The surface this antibody Fv covers on 8-oxo-dGTP diphosphatase from Sphingomonadales is mostly loop, with a little helix and strand, and it mixes aromatic and charged side chains. All structures and binding changes here come from a computational model that judges predicted interfaces; none is measured.

The target sequence: MHGDFLQKNPTNRIVVAAALMSPTGKVLLQRCPSGHPHAGLWEFPGGKVEKDETLETALIRELWEELGITIAARDLEPLVFSSDRDQRTSERSPYVILLYTCRFWDGEPRPLEGQEIAWFDRSTMDSLAMPPLDIPLAHKLNETR

The starting Fv: VH: QVQLQESGPGLVKPSETLSLTCTVSGFSLSSAIVHWVRQAPGKGLEWLGVISYTGGTEYNTPFTSRLTISVDTSKNQFSLKLSSVTAADTAVYYCAREKDTTLKHWGQGTLVTVSS VL: EIVLTQSPDFQSVTPKEKVTITCRASQSVEKELHWYQQKPDQSPKLLIKHASILMSGIPSRFSGSGSGTDFTLTINSLEAEDAATYYCQQGYSNPLTFGQGTKLEIK

Structure prediction before any mutation:
Amino acid sequence: MHGDFLQKNPTNRIVVAAALMSPTGKVLLQRCPSGHPHAGLWEFPGGKVEKDETLETALIRELWEELGITIAARDLEPLVFSSDRDQRTSERSPYVILLYTCRFWDGEPRPLEGQEIAWFDRSTMDSLAMPPLDIPLAHKLNETR
Amino acid sequence: QVQLQESGPGLVKPSETLSLTCTVSGFSLSSAIVHWVRQAPGKGLEWLGVISYTGGTEYNTPFTSRLTISVDTSKNQFSLKLSSVTAADTAVYYCAREKDTTLKHWGQGTLVTVSS
Amino acid sequence: EIVLTQSPDFQSVTPKEKVTITCRASQSVEKELHWYQQKPDQSPKLLIKHASILMSGIPSRFSGSGSGTDFTLTINSLEAEDAATYYCQQGYSNPLTFGQGTKLEIK
Repeated sequence: MHGDFLQKNPTNRIVVAAALMSPTGKVLLQRCPSGHPHAGLWEFPGGKVEKDETLETALIRELWEELGITIAARDLEPLVFSSDRDQRTSERSPYVILLYTCRFWDGEPRPLEGQEIAWFDRSTMDSLAMPPLDIPLAHKLNETR
Repeated sequence: QVQLQESGPGLVKPSETLSLTCTVSGFSLSSAIVHWVRQAPGKGLEWLGVISYTGGTEYNTPFTSRLTISVDTSKNQFSLKLSSVTAADTAVYYCAREKDTTLKHWGQGTLVTVSS
Repeated sequence: EIVLTQSPDFQSVTPKEKVTITCRASQSVEKELHWYQQKPDQSPKLLIKHASILMSGIPSRFSGSGSGTDFTLTINSLEAEDAATYYCQQGYSNPLTFGQGTKLEIK
């Protein structure tokens, strides 16, 4: 029996996100504006991977759009992923968020899409209100200290 | 006007530490990314490492045990220290500022000779 | 580590001729290939970024092309001031690496 060599209509939606890290252990997070599903929650900046993009290209594009910073793909380090686990009753395709760390960028981060941004110590991220899929990412980031 | 200027002793004895500074101006310091590159006389360019203004570093593999790159934000200076030097470390040393993912702005370079 | 090999190592060229310099990468660097000009006793000067984008202030006689592993720098009508050493450099992965250089001299 040959297996399927091509994946048509994949069920998971891929999201890429970045932990932008200062040398003092702070991480940049953003908070969704009102009227969005995760309004008021702190999340890692990023977004969906679009057609014909690599993971790194998508993340670079999203960080430029959201924060106005330029990142080289060579400076993105994969860390961890988080995925939806309870899908039986959901109307939406499950998401996977792939978190990269990044220690180098050009430009000052600015909130270009109406979001709020702030720097947090990694050790205090456990006390933040975050979307469910971001929580495991934050836990893993704190462990890698 | 972006400017980078390397400085330091032109002569260093074998086994000692080479120490250089790169003084920068004309661009946002909070986002600065500075690379160090050297060129032995008559030879090509060799990448040594990179530092962000926030202090993150990465070094070329052959140098990881001898090279330290640092930043002093109060002086707008980036520094390079290379320990245990030999004649093979004789070179012109450049600092270069990264912009648009490329090494766009270069200092004029400073020659360091390792000789007894 | 990604090795960049330039060709030729040296070329002696008559003014107004077309010059072609090649750079071959040991693995794909996509479009992350940049070209520098270095004159004697000067620092390198960025000519072309991302394989084909000409930097501001660089004469239009310079152009770049390529993607993946094979790249070309072209000077369409060489001028005396173009006598220099030319380096390619990849920005695709650390460590950043340079080609060995191509020295152009004027006849």

Numbering is sequential along each chain. Binder residues are marked VH or VL, and unmarked residues belong to the target.

What does VH T54M, in CDR-H2, do to affinity? It raises predicted affinity greatly. Threonine touches only P23, whereas methionine also reaches S22, W105 and W119, and its long nonpolar side chain probably suits the tryptophan rings. Elsewhere, VH S31 loses contact with D106, and VH E58 is no longer near the like-charged D75. This variant becomes the running best.

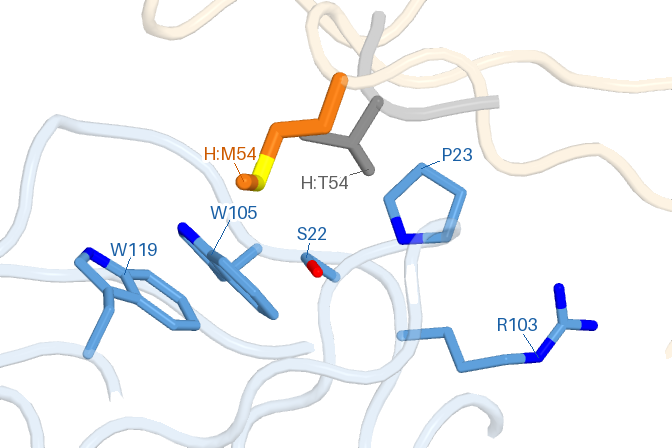
VH T54M is shown near S22, P23, W105 and W119, with the old side chain gray, the new one orange and target residues blue. The close-ups each come from a single predicted structure, whose polar contacts are dashed; only those that persist from model to model count as bonds in the text.

Does VL N94D, in CDR-L3, compromise binding? Yes, predicted binding suffers badly, so asparagine stays. It only grazes R74 and D75, and the aspartate variant cannot be placed reliably on the target. Repulsion from D75 is a possible cause.

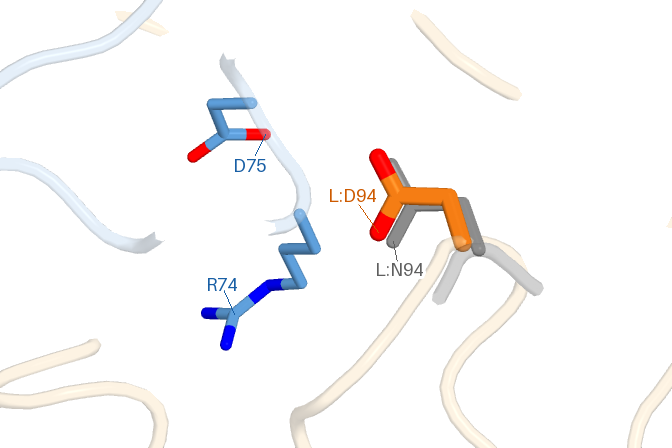
VL N94D is overlaid on the earlier pose, beside R74 and D75.

Is VH T101Q, in CDR-H3, a better binder, a worse one or equivalent? It is predicted to be much worse and is dropped. Both residues rest against A72, but the backbone hydrogen bond to R74 disappears, as does the contact between VH I33 and F104. The short, branched threonine may help hold the loop in position.

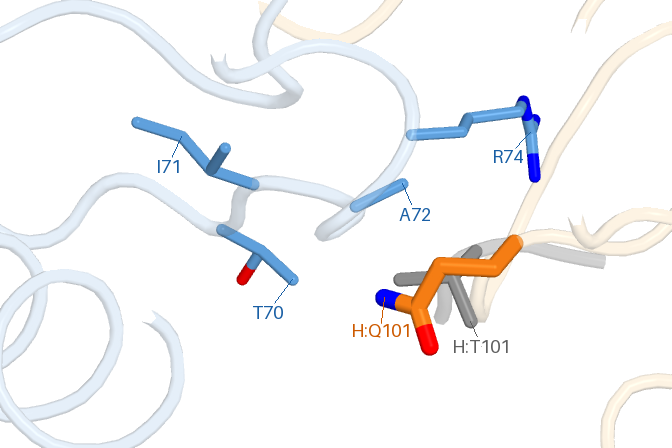
VH T101Q appears with T70, I71, A72 and R74.

How does VH M54S affect affinity? It reduces modelled affinity. Serine keeps the contact with P23 but gives up S22, W105 and W119, apparently being too short, like threonine. VH E58 also comes close to D75 again. Methionine is retained.

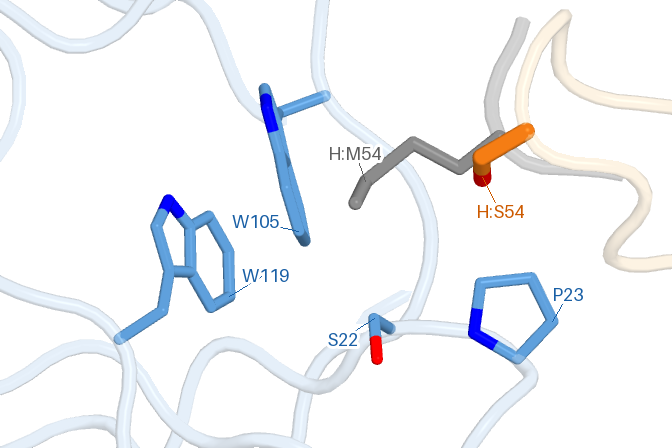
VH M54S is drawn with S22, P23, W105 and W119.

Is binding compromised by VH I51W, in CDR-H2? Yes, severely, the model predicts. Isoleucine hardly meets F104, and with tryptophan there is no trustworthy structure to inspect. The large ring might distort the loop, but that is conjecture. The running best is unchanged.

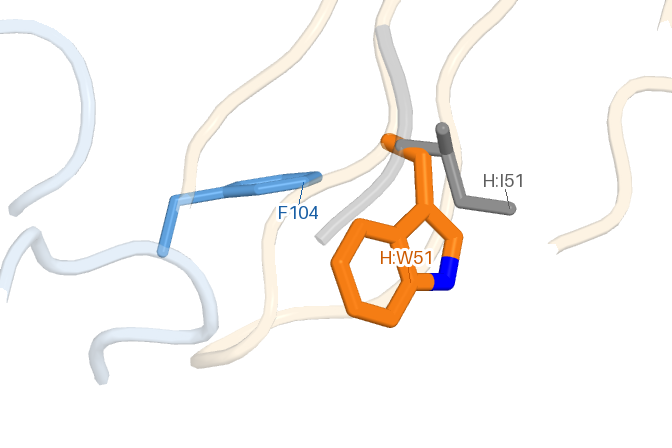
VH I51W is superimposed on the earlier pose, next to F104.

Does VH E98H, in CDR-H3, give a better, worse or equivalent binder? The prediction is far worse, so glutamate remains. It forms a salt bridge with R74, despite lying near the acidic D75. The histidine variant's placement is uncertain, but a mostly neutral side chain would be unlikely to replace that charge pairing.

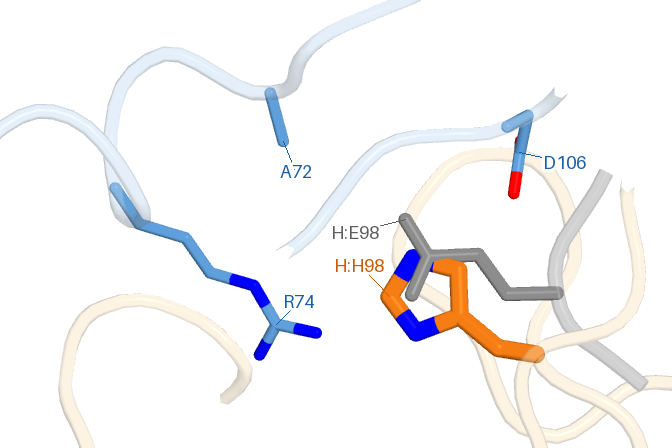
VH E98H is shown with A72, R74 and D106.

What happens to affinity with VH I33K, in CDR-H1? Computed affinity falls sharply, and the mutation is discarded. Isoleucine lies against F104, W105 and D106, of which lysine keeps only F104. Lysine gains a salt bridge with D75 but sits near the positive R74, while VH E58 loses a salt bridge with R103. Together these costs seem to outweigh the new pairing.

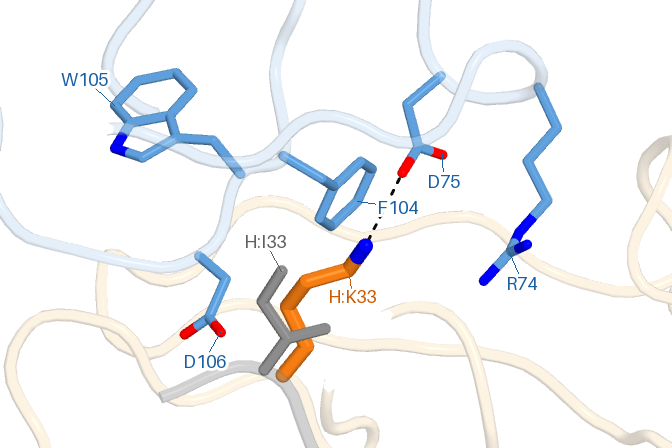
VH I33K appears among R74, D75, F104, W105 and D106.

Does VH S52Y, in CDR-H2, impair binding? Yes, the predicted loss is large. Serine sits against F104, where there may be no room for a tyrosine ring, although the variant yields no dependable complex to confirm this. Serine stays.

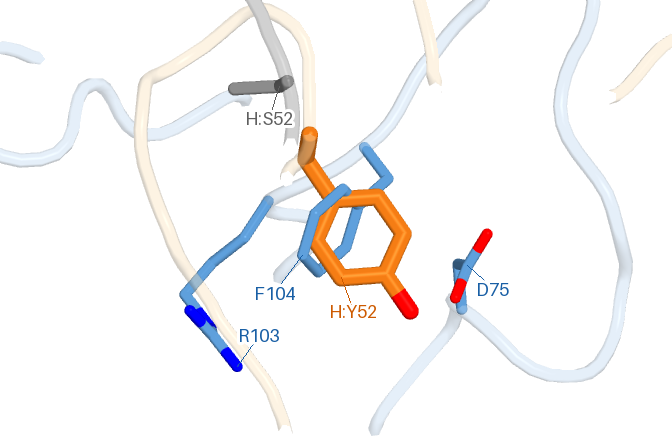
VH S52Y is laid over the earlier pose, with D75, R103 and F104.

Is the binder better, worse or equivalent with VH G56N, in CDR-H2? It is predicted to be better. Glycine only brushes P23 and F104, whereas asparagine packs against P23, R103 and F104 and hydrogen-bonds to the backbone of M21 and R103. An amide can both donate and accept hydrogen bonds, which probably suits this exposed backbone. VH R97 also gains a salt bridge with D106. The mutation joins VH T54M in the running best.

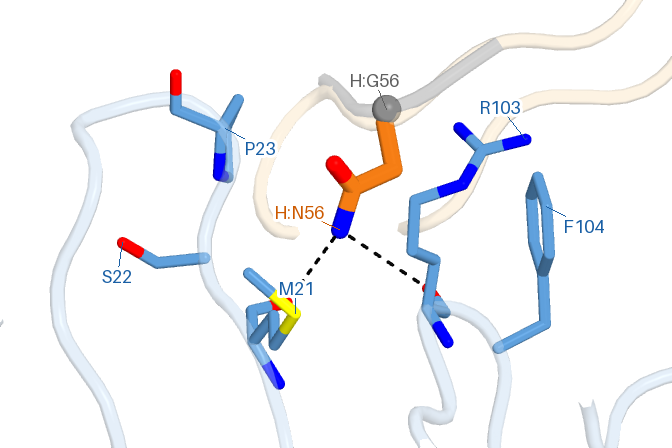
VH G56N is drawn beside M21, S22, P23, R103 and F104.

What does VL S93E, in CDR-L3, do to affinity? It leaves predicted affinity about the same. Glutamate could in principle pair with R74, but like serine it only skims that residue, so the added charge probably has little to act on. The running best keeps serine.

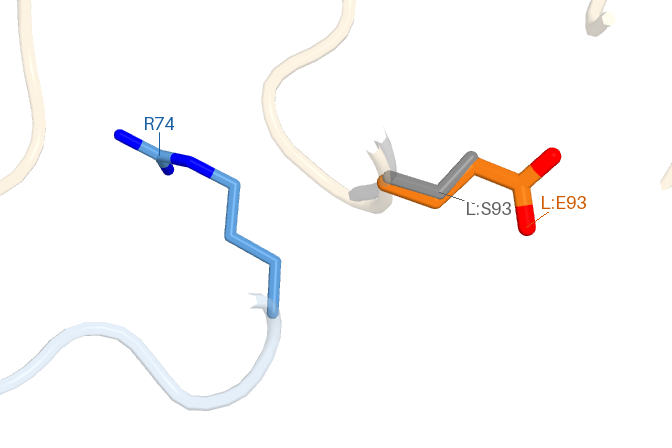
VL S93E is shown next to R74.

With VH N56 in place, does VH M54S compromise binding? Yes, modelled binding drops steeply. Methionine's packing with S22, P23, W105 and W119 dwindles to a faint touch on P23, and the nearby asparagine apparently cannot compensate. Methionine is kept.

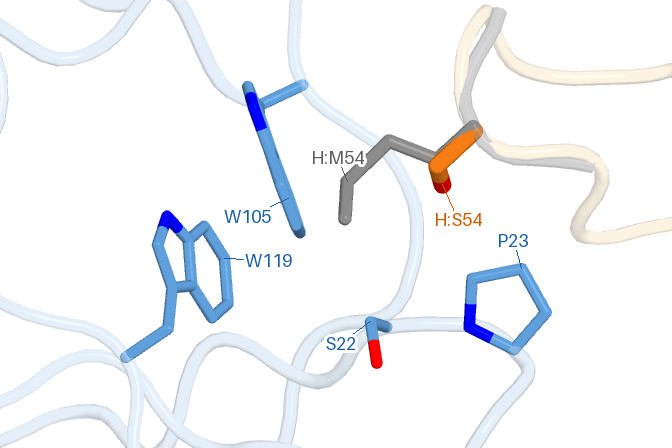
VH M54S appears beside S22, P23, W105 and W119.

Does VH S31G, in CDR-H1, make a better, worse or equivalent binder? The model predicts a better one. Serine rests against G107, while glycine forms a backbone-to-backbone hydrogen bond with it, and VH Y53 gains contact with E108. Removing the side chain may let the two loops fit more closely. The running best now carries VH S31G, VH T54M and VH G56N.

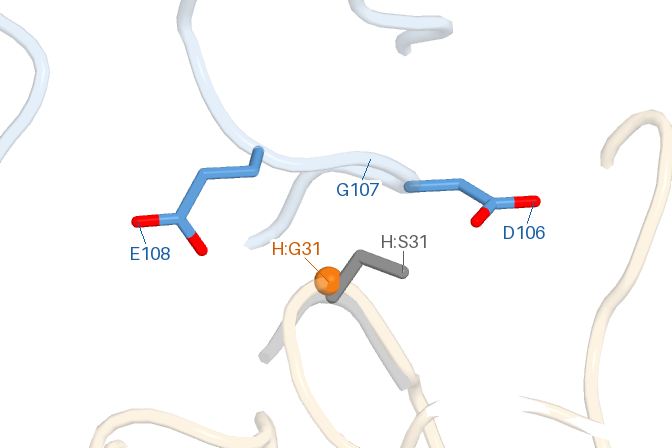
VH S31G is drawn with D106, G107 and E108.

How does affinity respond to VH I33F? Predicted affinity is greatly reduced, so isoleucine stays. Instead of meeting F104, W105 and D106, the phenylalanine lies against the target's C32 and P33. VH Y53 loses its packing with E108, and VH T101 loses its backbone hydrogen bond to R74. The ring may be too bulky for the original site, pushing the Fv into a different pose.

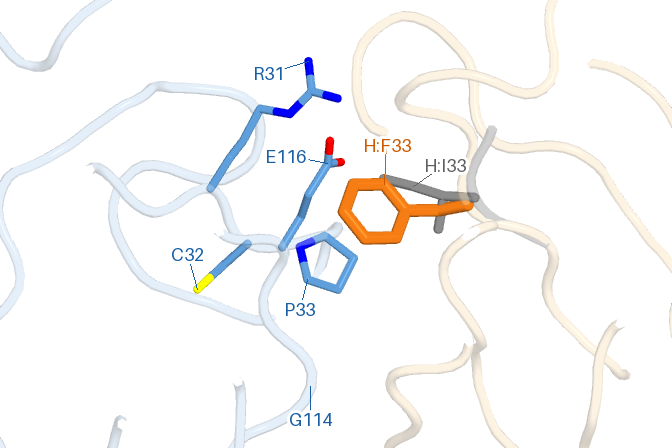
VH I33F is shown near the target's R31, C32 and P33, with the old binder laid onto the new pose.

Does VH I33L weaken binding? No, computed binding is essentially intact. Leucine touches F104, W105 and D106 just as isoleucine does, although VH Y53 no longer leans on E108. An aliphatic side chain of the same size seems to fill the space about equally well. The running best retains isoleucine.

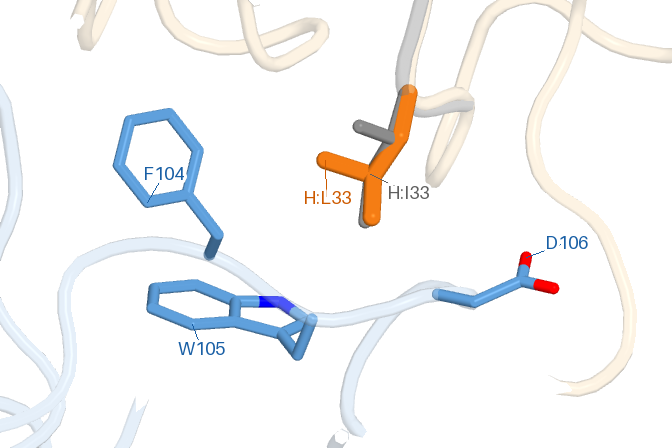
VH I33L appears with F104, W105 and D106.

Is VH E98D a better binder, a worse one or equivalent? It is predicted to be worse and is not kept. Aspartate preserves the salt bridge with R74 and is no longer close to D75, so the contacts do not explain the loss. The shorter side chain may simply meet the arginine with poorer geometry.

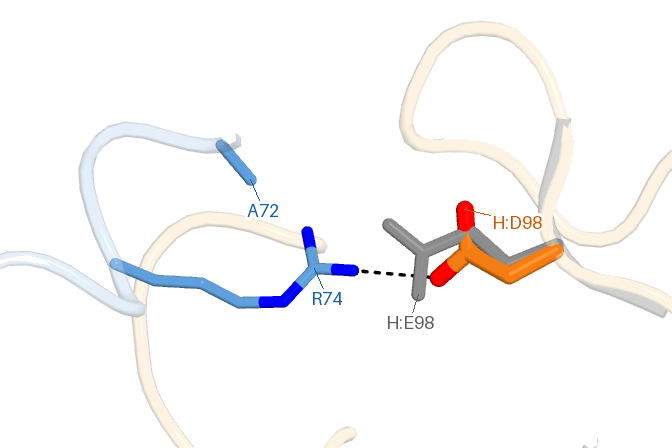
VH E98D is drawn near A72 and R74.

With both VH G31 and VH N56 present, what does VH M54S do to affinity? It reduces predicted affinity. Serine reaches P23 but not S22, W105 or W119, and VH Y53 loses its packing against E108. As in earlier rounds, a short polar side chain seems unable to cover the tryptophans, and methionine remains.

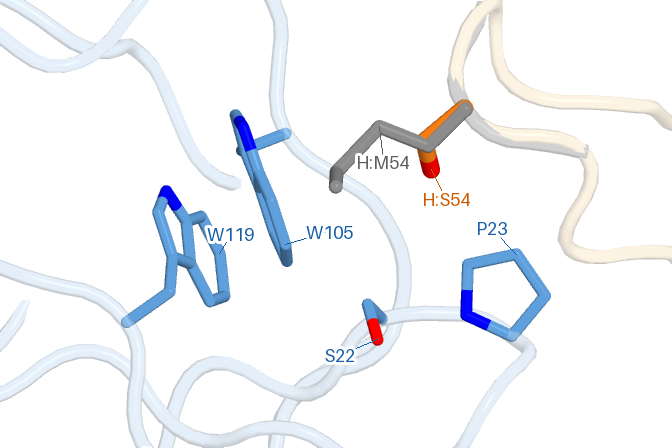
VH M54S is shown among S22, P23, W105 and W119.

The best design overall carries VH S31G, VH T54M and VH G56N. It is predicted to bind far better than the starting Fv, and its interface is modelled with confidence.

Its sequence: VH: QVQLQESGPGLVKPSETLSLTCTVSGFSLSGAIVHWVRQAPGKGLEWLGVISYMGNTEYNTPFTSRLTISVDTSKNQFSLKLSSVTAADTAVYYCAREKDTTLKHWGQGTLVTVSS VL: EIVLTQSPDFQSVTPKEKVTITCRASQSVEKELHWYQQKPDQSPKLLIKHASILMSGIPSRFSGSGSGTDFTLTINSLEAEDAATYYCQQGYSNPLTFGQGTKLEIK

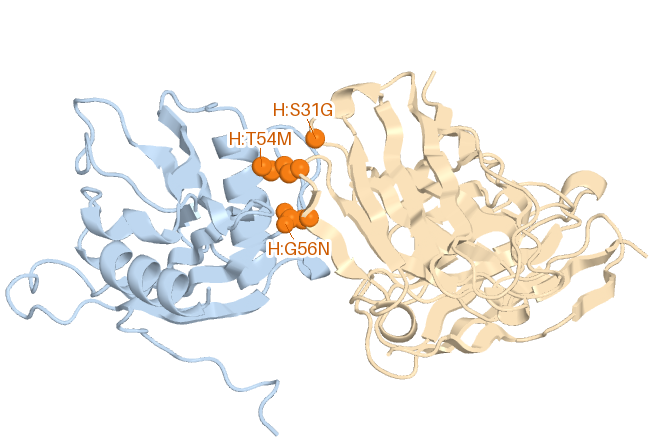
The whole final complex is shown with the target pale blue, the binder pale orange and the side chains that differ from the start as orange spheres.

On this target, the predictions favor nonpolar side chains sized to fit the aromatic patch. Methionine at VH 54 reaches W105 and W119, which serine and threonine miss. Isoleucine or leucine at VH 33 fits against F104, W105 and D106, where lysine and phenylalanine fare much worse. The predictions also favor hydrogen bonds to the target's backbone, made by asparagine at VH 56 with M21 and R103 and by glycine at VH 31 with G107.

Around R74, the model prefers glutamate at VH 98 to aspartate or histidine, and threonine at VH 101, with its backbone hydrogen bond, to glutamine. VL G91 and VL L96 also contact R74, and VH R97 and VH K99 pair with D106, though no round tests these four. The predictions argue against large rings at VH 51 and VH 52 beside F104, and against a negative charge at VL 94 near D75, while one at VL 93 makes little difference.